# Nanobody substitutions against a Campylobacter periplasmic protein

A leucine lies at the heart of the helical site on this Campylobacter periplasmic protein, and aromatic side chains from every CDR loop of the starting nanobody converge on it. Around it, hydrophobic residues mix with lysines and glutamates.

Target sequence: MRKILIFCALGALALGAQNACEEYVKQSKIYLNELYETKSKQLKDDPQAFRLFELKFSELQKAQEGQAALIIQSGDEKFCERESAKIKSMLDEMRAEKAQK

Starting nanobody (VHH): QVQLVESGGGLVQAGGSLRLSCAASGFIFFFFTMAWFRRAPGKEREFVAAIIGYNGSTYYADSVKGRFTISRDHAKNTVSLQMNSLRPEDTAVYYCAARLFLLVDESRASSYKYWGQGTRVTVSA

Predicted complex (target, then binder):
């Protein structure tokens, strides 16, 4: 009985991700990094716009760090699973738009 | 897929109040700016109000400051516009709009990627 439960848990891999809220925070950081790279390329020839973007991006990144702590403390697994699915879809859309240029 | 659906429009007498609601799906409010725009007959879209997802900062057109309040509810994934002291010139179709956080002016309609279909508000004298 114990060997079968351990086998099923290990085979699920979803339990190996630790928890859904850590996965959401990880995906949010990946999304922010790709957003920064995309905007850096779009704005490389406009230094004033790029400087304004960097100031705003720094605010967003700091706010995301604060949100991450609250979300992990919440332990709301269903909320975090839904938000992870949304962030992955948003990331896929950004990557698809870059590939189509 | 991002979807925005407005509700709460209707007919109201001058001086009255209405509350518009925008149900949003398919994105995370934290990374987006949400806004209300309106279009009166024969006019271009006009900025009304915006709220920034990550910090809750709000912006209002001068014509509505003190009368309208934009707010959000992360749990329900909705954005609302409380409209008080309504005037006949507030008559318009009101649109909910969304965009990713960007450095550009919150009042610029061309910067918004996602739009609802609108809800009509009529303010009678």
């Amino acid at each position: 009985m114990r060997k079968i439960l351990i086998f099923c848990a290990l085979g699920a891999l979803a339990l190996g991700a630790q928890n859904a809220c850590e996965e959401y925070v990880k995906q949010s950081k990946i999304y922010l990094n790709e957003l920064y790279e995309t905007k850096s390329k779009q704005l490389k020839d406009d230094p004033q716009a790029f400087r304004l973007f960097e100031l705003k991006f720094s605010e967003l990144q700091k706010a995301q760090e604060g949100q991450a702590a609250l979300i992990i403390q919440s332990g709301d697994e269903k909320f975090c699973e839904r938000e992870s699915a949304k962030i992955k879809s948003m990331l896929d859309e950004m990557r698809a738009e870059k590939a189509q240029k | 897929q991002v979807q925005l659906v407005e509700s709460g429009g209707g007919l109201v007498q001058a001086g009255g109040s209405l509350r518009l609601s925008c149900a949003a799906s398919g994105f995370i409010f934290f990374f987006f700016t949400m806004a209300w725009f309106r279009r009166a007959p024969g006019k271009e879209r006009e900025f009304v109000a915006a709220i920034i997802g990550y910090n809750g900062s709000t912006y209002y057109a001068d014509s509505v400051k003190g009368r309208f309040t934009i707010s959000r509810d992360h749990a329900k994934n909705t954005v609302s516009l409380q409209m008080n002291s309504l005037r006949p010139e507030d008559t318009a179709v009101y649109y909910c709009a969304a965009r990713l956080f960007l450095l550009v002016d919150e009042s610029r309609a061309s910067s918004y990627k996602y739009w609802g279909q609108g809800t009509r508000v009529t303010v009678s004298a």

Structures and binding outcomes alike are computed predictions, with nothing measured at the bench. Numbering is sequential along each chain and follows no antibody scheme. Each mutant is made from and compared with the incumbent, the best design so far.

## Phe30 to Gln

Changing Phe30 to Gln in CDR1 is predicted to weaken binding greatly. The phenylalanine rests against target Leu60, Ala63, Gln64 and Gln67, whereas the mutant cannot be placed reliably. A polar amide is probably a poor replacement for that ring.

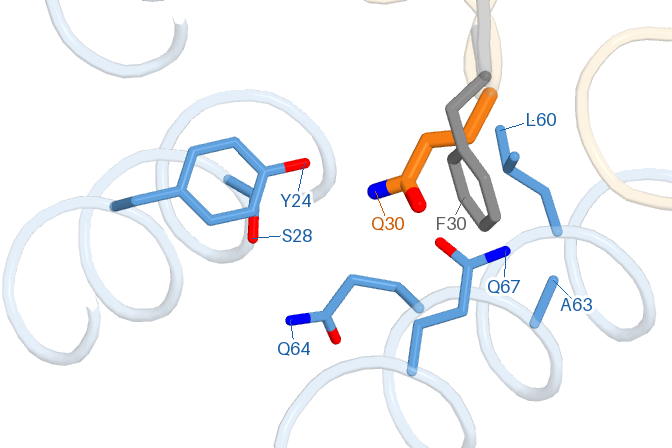
Phe30 to Gln, with the old side chain gray, the new one orange and target residues blue, including Leu60, Ala63, Gln64 and Gln67. The close-ups each come from a single predicted structure, whose polar contacts are dashed; the text follows the consensus of the predictions, so the two can differ.

## Phe30 to Met

With Phe30 to Met, the mutant ranks lower than the start. Its position on the target is again uncertain. Methionine is hydrophobic but flexible, which suggests that this patch prefers a flat, rigid ring.

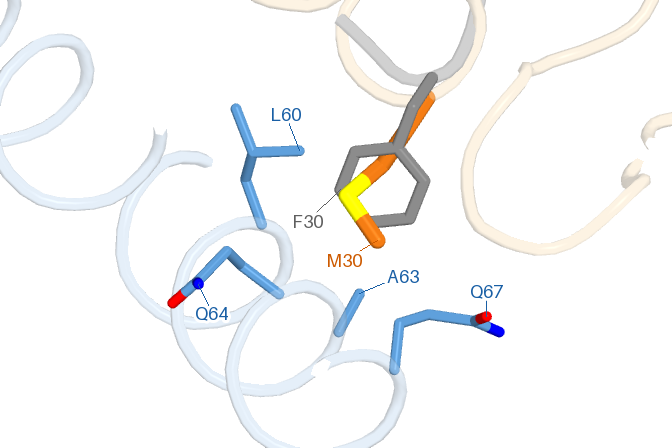
Phe30 to Met beside target Leu60, Ala63, Gln64 and Gln67.

## Phe101 to Ala

Phe101 to Ala, in CDR3, is expected to give a much stronger binder, which becomes the incumbent. The ring lay against target Lys56 and Leu60, while alanine only grazes Lys56. Lost contact does not explain a gain, but the ring may have crowded the loop.

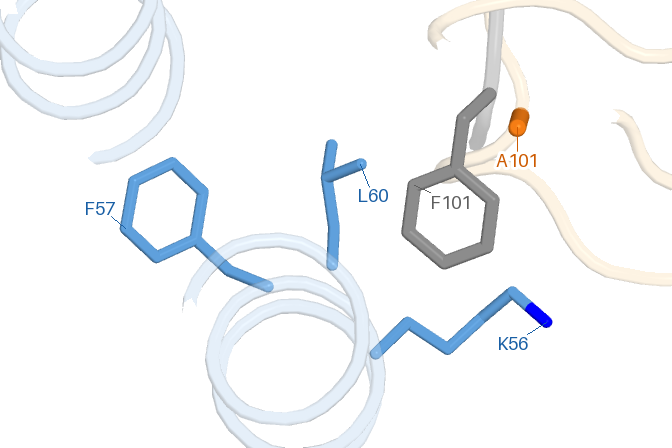
Phe101 to Ala near target Lys56, Phe57 and Leu60.

## Leu100 to Asp

The CDR3 substitution Leu100 to Asp ranks higher and is carried forward. In the incumbent, leucine merely brushes target Tyr31 and Leu35. Aspartate forms a salt bridge with target Lys39, plausibly a better use of the position.

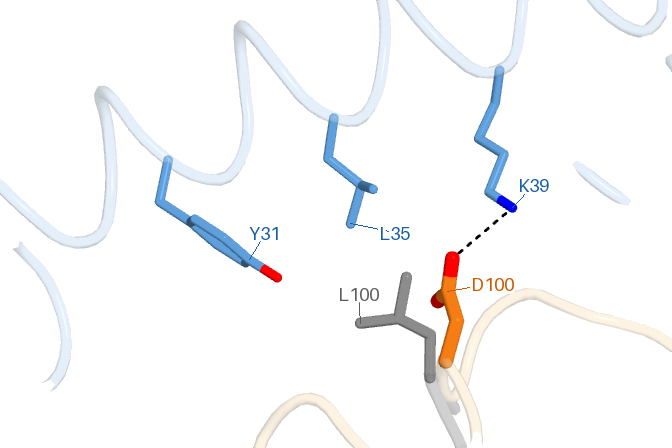
Leu100 to Asp with target Tyr31, Leu35 and Lys39.

## Asn55 to Asp and Asp100 to Glu

Together, Asn55 to Asp in CDR2 and Asp100 to Glu are predicted to weaken binding sharply. Position 55 loses a faint contact with target Glu59, and Glu100 lies on target Leu35 without the Lys39 salt bridge. The longer acid may misplace its charge, though either substitution could be responsible.

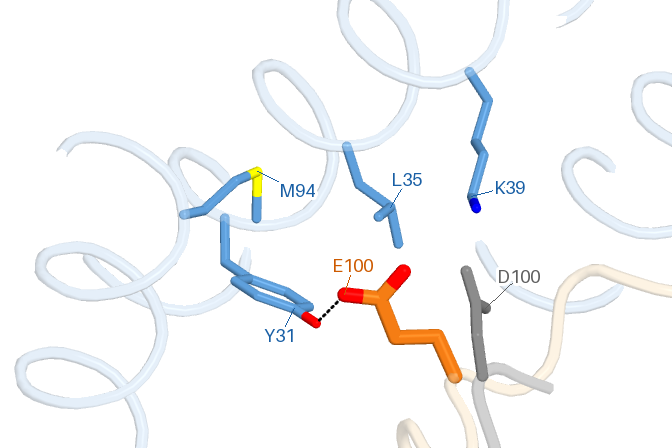
Asp100 to Glu among target Tyr31, Leu35, Lys39 and Met94.

## Tyr54 to Val

The CDR2 mutant Tyr54 to Val ranks far lower. Tyrosine hydrogen-bonds to target Glu59 and covers Glu59, Leu60 and Ala63; with valine, no dependable binding arrangement emerges. Valine lacks both the reach and the hydroxyl, either of which may matter.

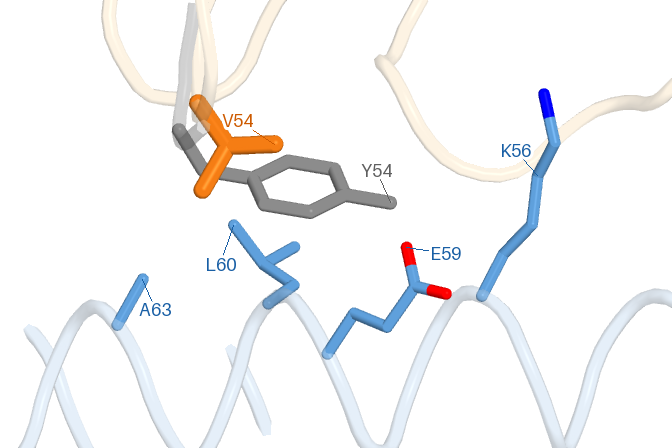
Tyr54 to Val beside target Lys56, Glu59, Leu60 and Ala63.

## Phe31 to Leu and Leu103 to Tyr

Pairing Phe31 to Leu in CDR1 with Leu103 to Tyr in CDR3 leaves predicted binding about the same, so the incumbent stays. Leu31 keeps target Tyr31 and Leu32 but gives up Leu60, Ile87 and Met90. Tyr103 settles against target Lys39, which leucine only skimmed, and binder Asp100 gains target Leu35. Losses and gains may cancel.

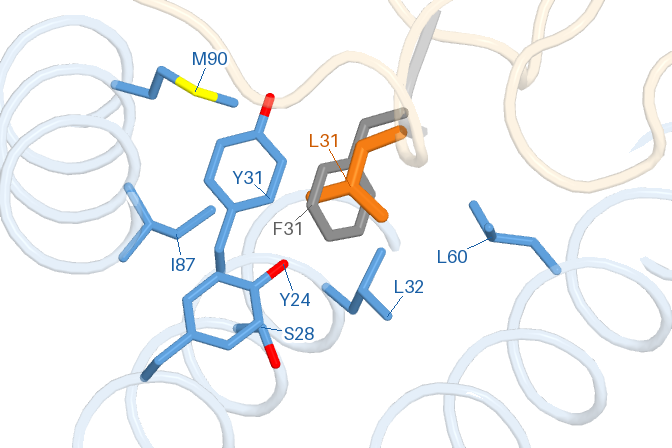
Phe31 to Leu amid target residues including Tyr31, Leu32, Leu60, Ile87 and Met90.

## Ile28 to Leu and Asp100 to Gln

A mutant carrying Ile28 to Leu in CDR1 and Asp100 to Gln is expected to be a much weaker binder. Leu28 retains the same neighbors. Neutral Gln100 trades the salt bridge with target Lys39 for a hydrogen bond to target Tyr31 and contact with Leu35. The lost charge is the likelier cause, although it is not tested alone.

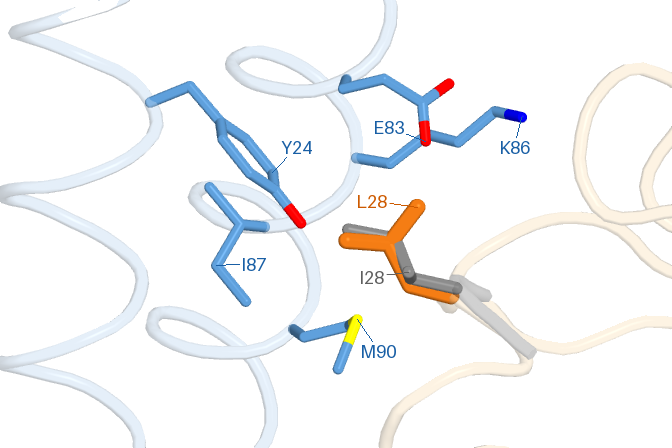
Ile28 to Leu with target Tyr24, Glu83, Lys86, Ile87 and Met90.

## Asn55 to Gly and Leu102 to Ala

Combining Asn55 to Gly with Leu102 to Ala in CDR3 ranks far lower. The incumbent's Leu102 nestles among target Leu35, Phe53, Lys56, Phe57 and Leu60, while Asn55 hardly reaches Glu59. Neither replacement holds a consistent contact. Emptying that largely hydrophobic pocket probably costs most, but glycine could also loosen CDR2.

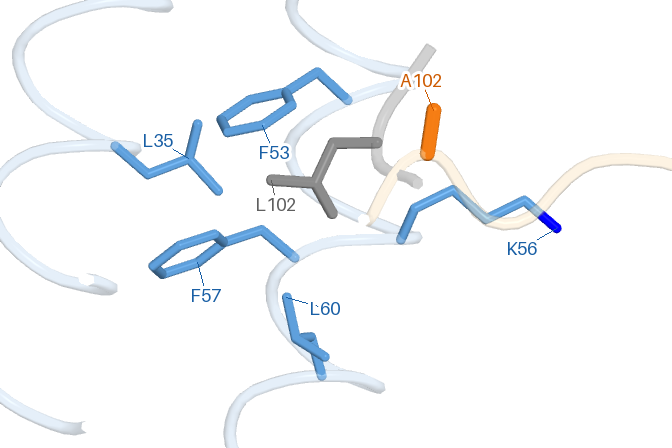
Leu102 to Ala among target Leu35, Phe53, Lys56, Phe57 and Leu60.

## Phe27 to Tyr and Tyr54 to Asn

Predicted binding weakens greatly with Phe27 to Tyr in CDR1 plus Tyr54 to Asn. Beforehand, Phe27 lightly touches target Lys86 and Met90, and Tyr54 hydrogen-bonds to target Glu59. The mutant's placement is too uncertain to assign contacts, as when valine replaced the ring at 54.

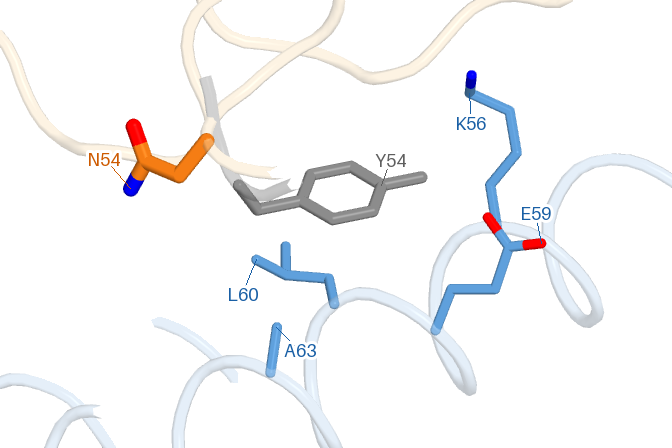
Tyr54 to Asn, overlaid on the earlier design's pose, with target Lys56, Glu59, Leu60 and Ala63.

## Phe27 to Tyr

On its own, Phe27 to Tyr ranks about level with the incumbent and is not kept. Both rings make glancing contact with target Lys86 and Met90. This tolerance points to Asn54 as the main liability in the preceding pair.

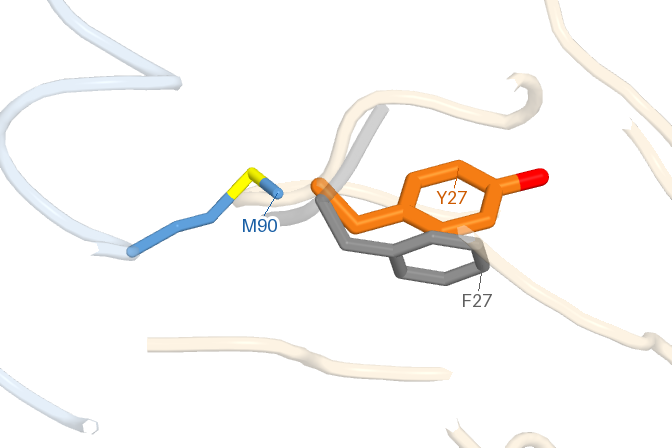
Phe27 to Tyr beside target Met90.

## Leu102 to Phe

Leu102 to Phe is expected to bind about equally well, and leucine stays. The ring keeps the same pocket and adds target Lys39, while binder Phe31 gains target Gln64 and binder Val104 gains target Lys56. These additions bring no clear benefit, perhaps because leucine already fills the space adequately.

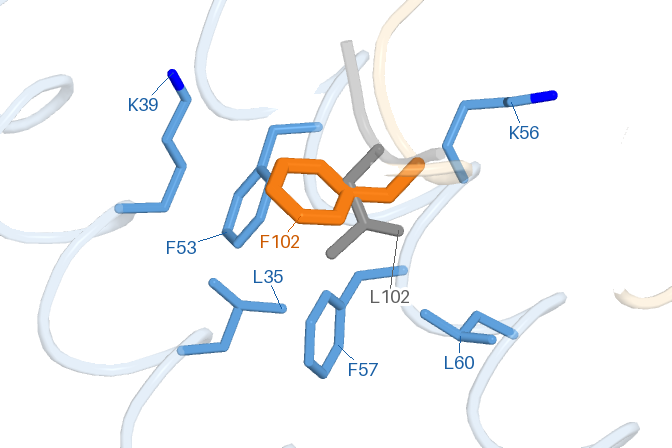
Leu102 to Phe with target Leu35, Lys39, Phe53, Lys56, Phe57 and Leu60.

## Ala101 to Gln

Changing Ala101 to Gln is predicted to weaken binding. Where alanine only skirted target Lys56, glutamine reaches target Leu60. Binder Leu102 loses its own Leu60 contact, although Phe31 gains target Gln64. Like the phenylalanine comparison, this suggests that a larger residue at 101 competes with Leu102 for room.

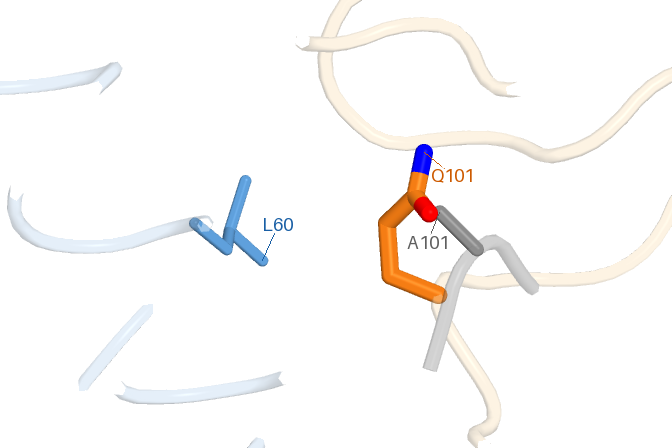
Ala101 to Gln beside target Leu60.

## Ile28 to Pro and Leu103 to Val

The mutant with Ile28 to Pro and Leu103 to Val ranks higher and becomes the incumbent. Proline keeps target Lys86, Ile87 and Met90 but releases Tyr24 and Glu83. Val103 still grazes target Lys56, though no longer Lys39.

Elsewhere in the binder, Phe31 exchanges target Met90 for Gln64, Asp100 gains target Leu35, and Arg99 approaches the like-charged target Lys39. These mixed changes offer no clear explanation. Proline may stiffen CDR1 helpfully, but neither substitution can be credited alone.

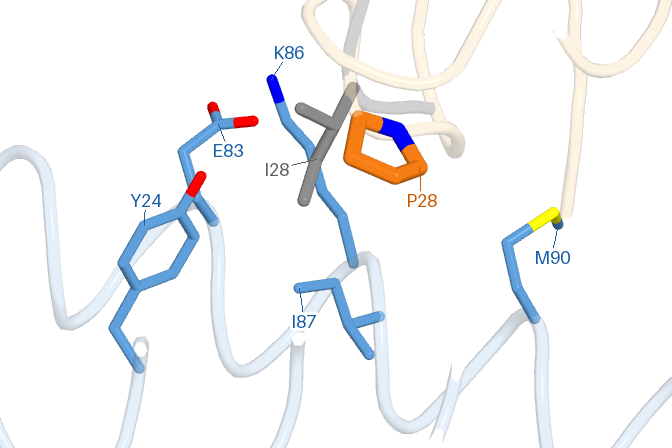
Ile28 to Pro with target Tyr24, Glu83, Lys86, Ile87 and Met90.

## Phe31 to Val

A much weaker binder is expected from Phe31 to Val. The incumbent's ring spans target Ser28, Tyr31, Leu32, Leu60 and Gln64, and the mutant finds no trustworthy fit. Since leucine was tolerated in a paired substitution, valine may be too short or branch too near the backbone.

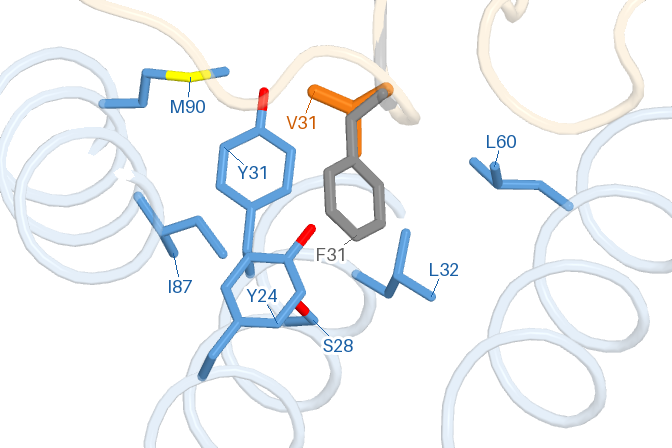
Phe31 to Val amid target residues including Ser28, Tyr31, Leu32 and Leu60.

## Arg99 to Asn

Arg99 to Asn, in CDR3, leaves the ranking essentially unchanged and is not adopted. It removes a positive charge near target Lys39, leaving only a light touch. Any repulsion from arginine therefore seems to cost little.

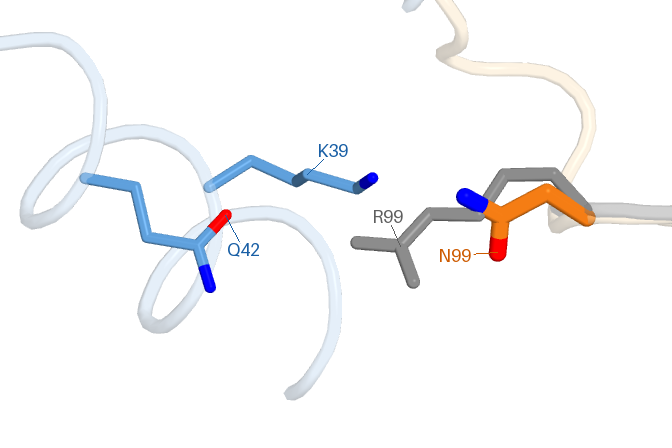
Arg99 to Asn near target Lys39 and Gln42.

## Tyr54 to His and Val104 to Ala

Tyr54 to His, together with Val104 to Ala in CDR3, ranks lower. Histidine preserves packing against target Glu59, Leu60 and Ala63 but loses the hydrogen bond. Ala104 gives up target Leu52 and just brushes Lys56. Either loss could account for the drop.

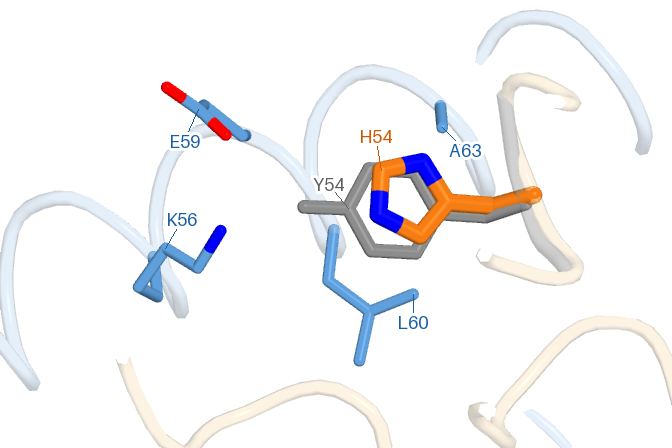
Tyr54 to His beside target Lys56, Glu59, Leu60 and Ala63.

## Phe27 to Arg

Phe27 to Arg is predicted to weaken binding substantially. Arginine still lies against target Met90, but the nanobody shifts: its Phe31, Phe32 and Asp100 lose packing with target Gln64, Met90 and Leu35, respectively. A flexible, charged side chain here appears to unsettle the wider interface in a way tyrosine did not.

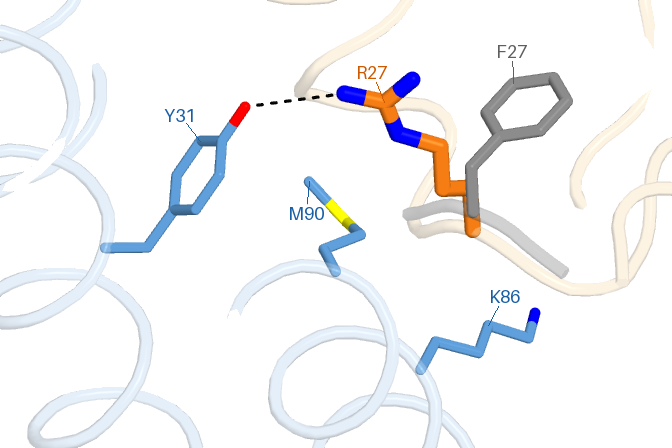
Phe27 to Arg with target Tyr31, Lys86 and Met90.

## The final design and what the target favors

The best design overall carries Ile28 to Pro, Leu100 to Asp, Phe101 to Ala and Leu103 to Val. It ranks far higher than the start, and its interface is predicted with confidence.

Final sequence: QVQLVESGGGLVQAGGSLRLSCAASGFPFFFFTMAWFRRAPGKEREFVAAIIGYNGSTYYADSVKGRFTISRDHAKNTVSLQMNSLRPEDTAVYYCAARDALVVDESRASSYKYWGQGTRVTVSA

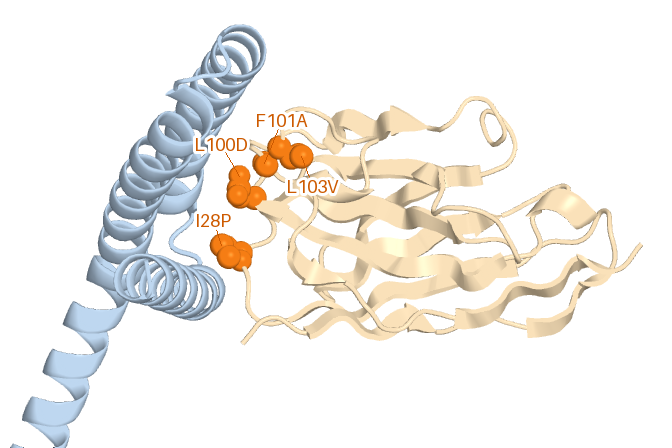
The final complex, with the target pale blue, the binder pale orange and side chains that differ from the start as orange spheres.

The predictions favor a hydrophobic core around target Leu60. On the binder, that means phenylalanine at 30, a large hydrophobe at 31, tyrosine at 54 to hydrogen-bond with target Glu59, and leucine or phenylalanine at 102 beside a small residue at 101. Near target Met90, they favor an aromatic ring at 27, and proline at 28 when paired with valine at 103.

Around that core, they favor aspartate at 100, facing target Lys39. The modelled complex also has salt bridges from binder Glu106 to target Lys56 and from binder Lys113 to target Glu93 and Glu97, though no mutant tests them.

The predictions argue against giving up the rings at 30 and 54, and against valine at 31, bulk at 101 or arginine at 27. On paired evidence only, they also disfavor glutamate or glutamine at 100 and alanine at 102.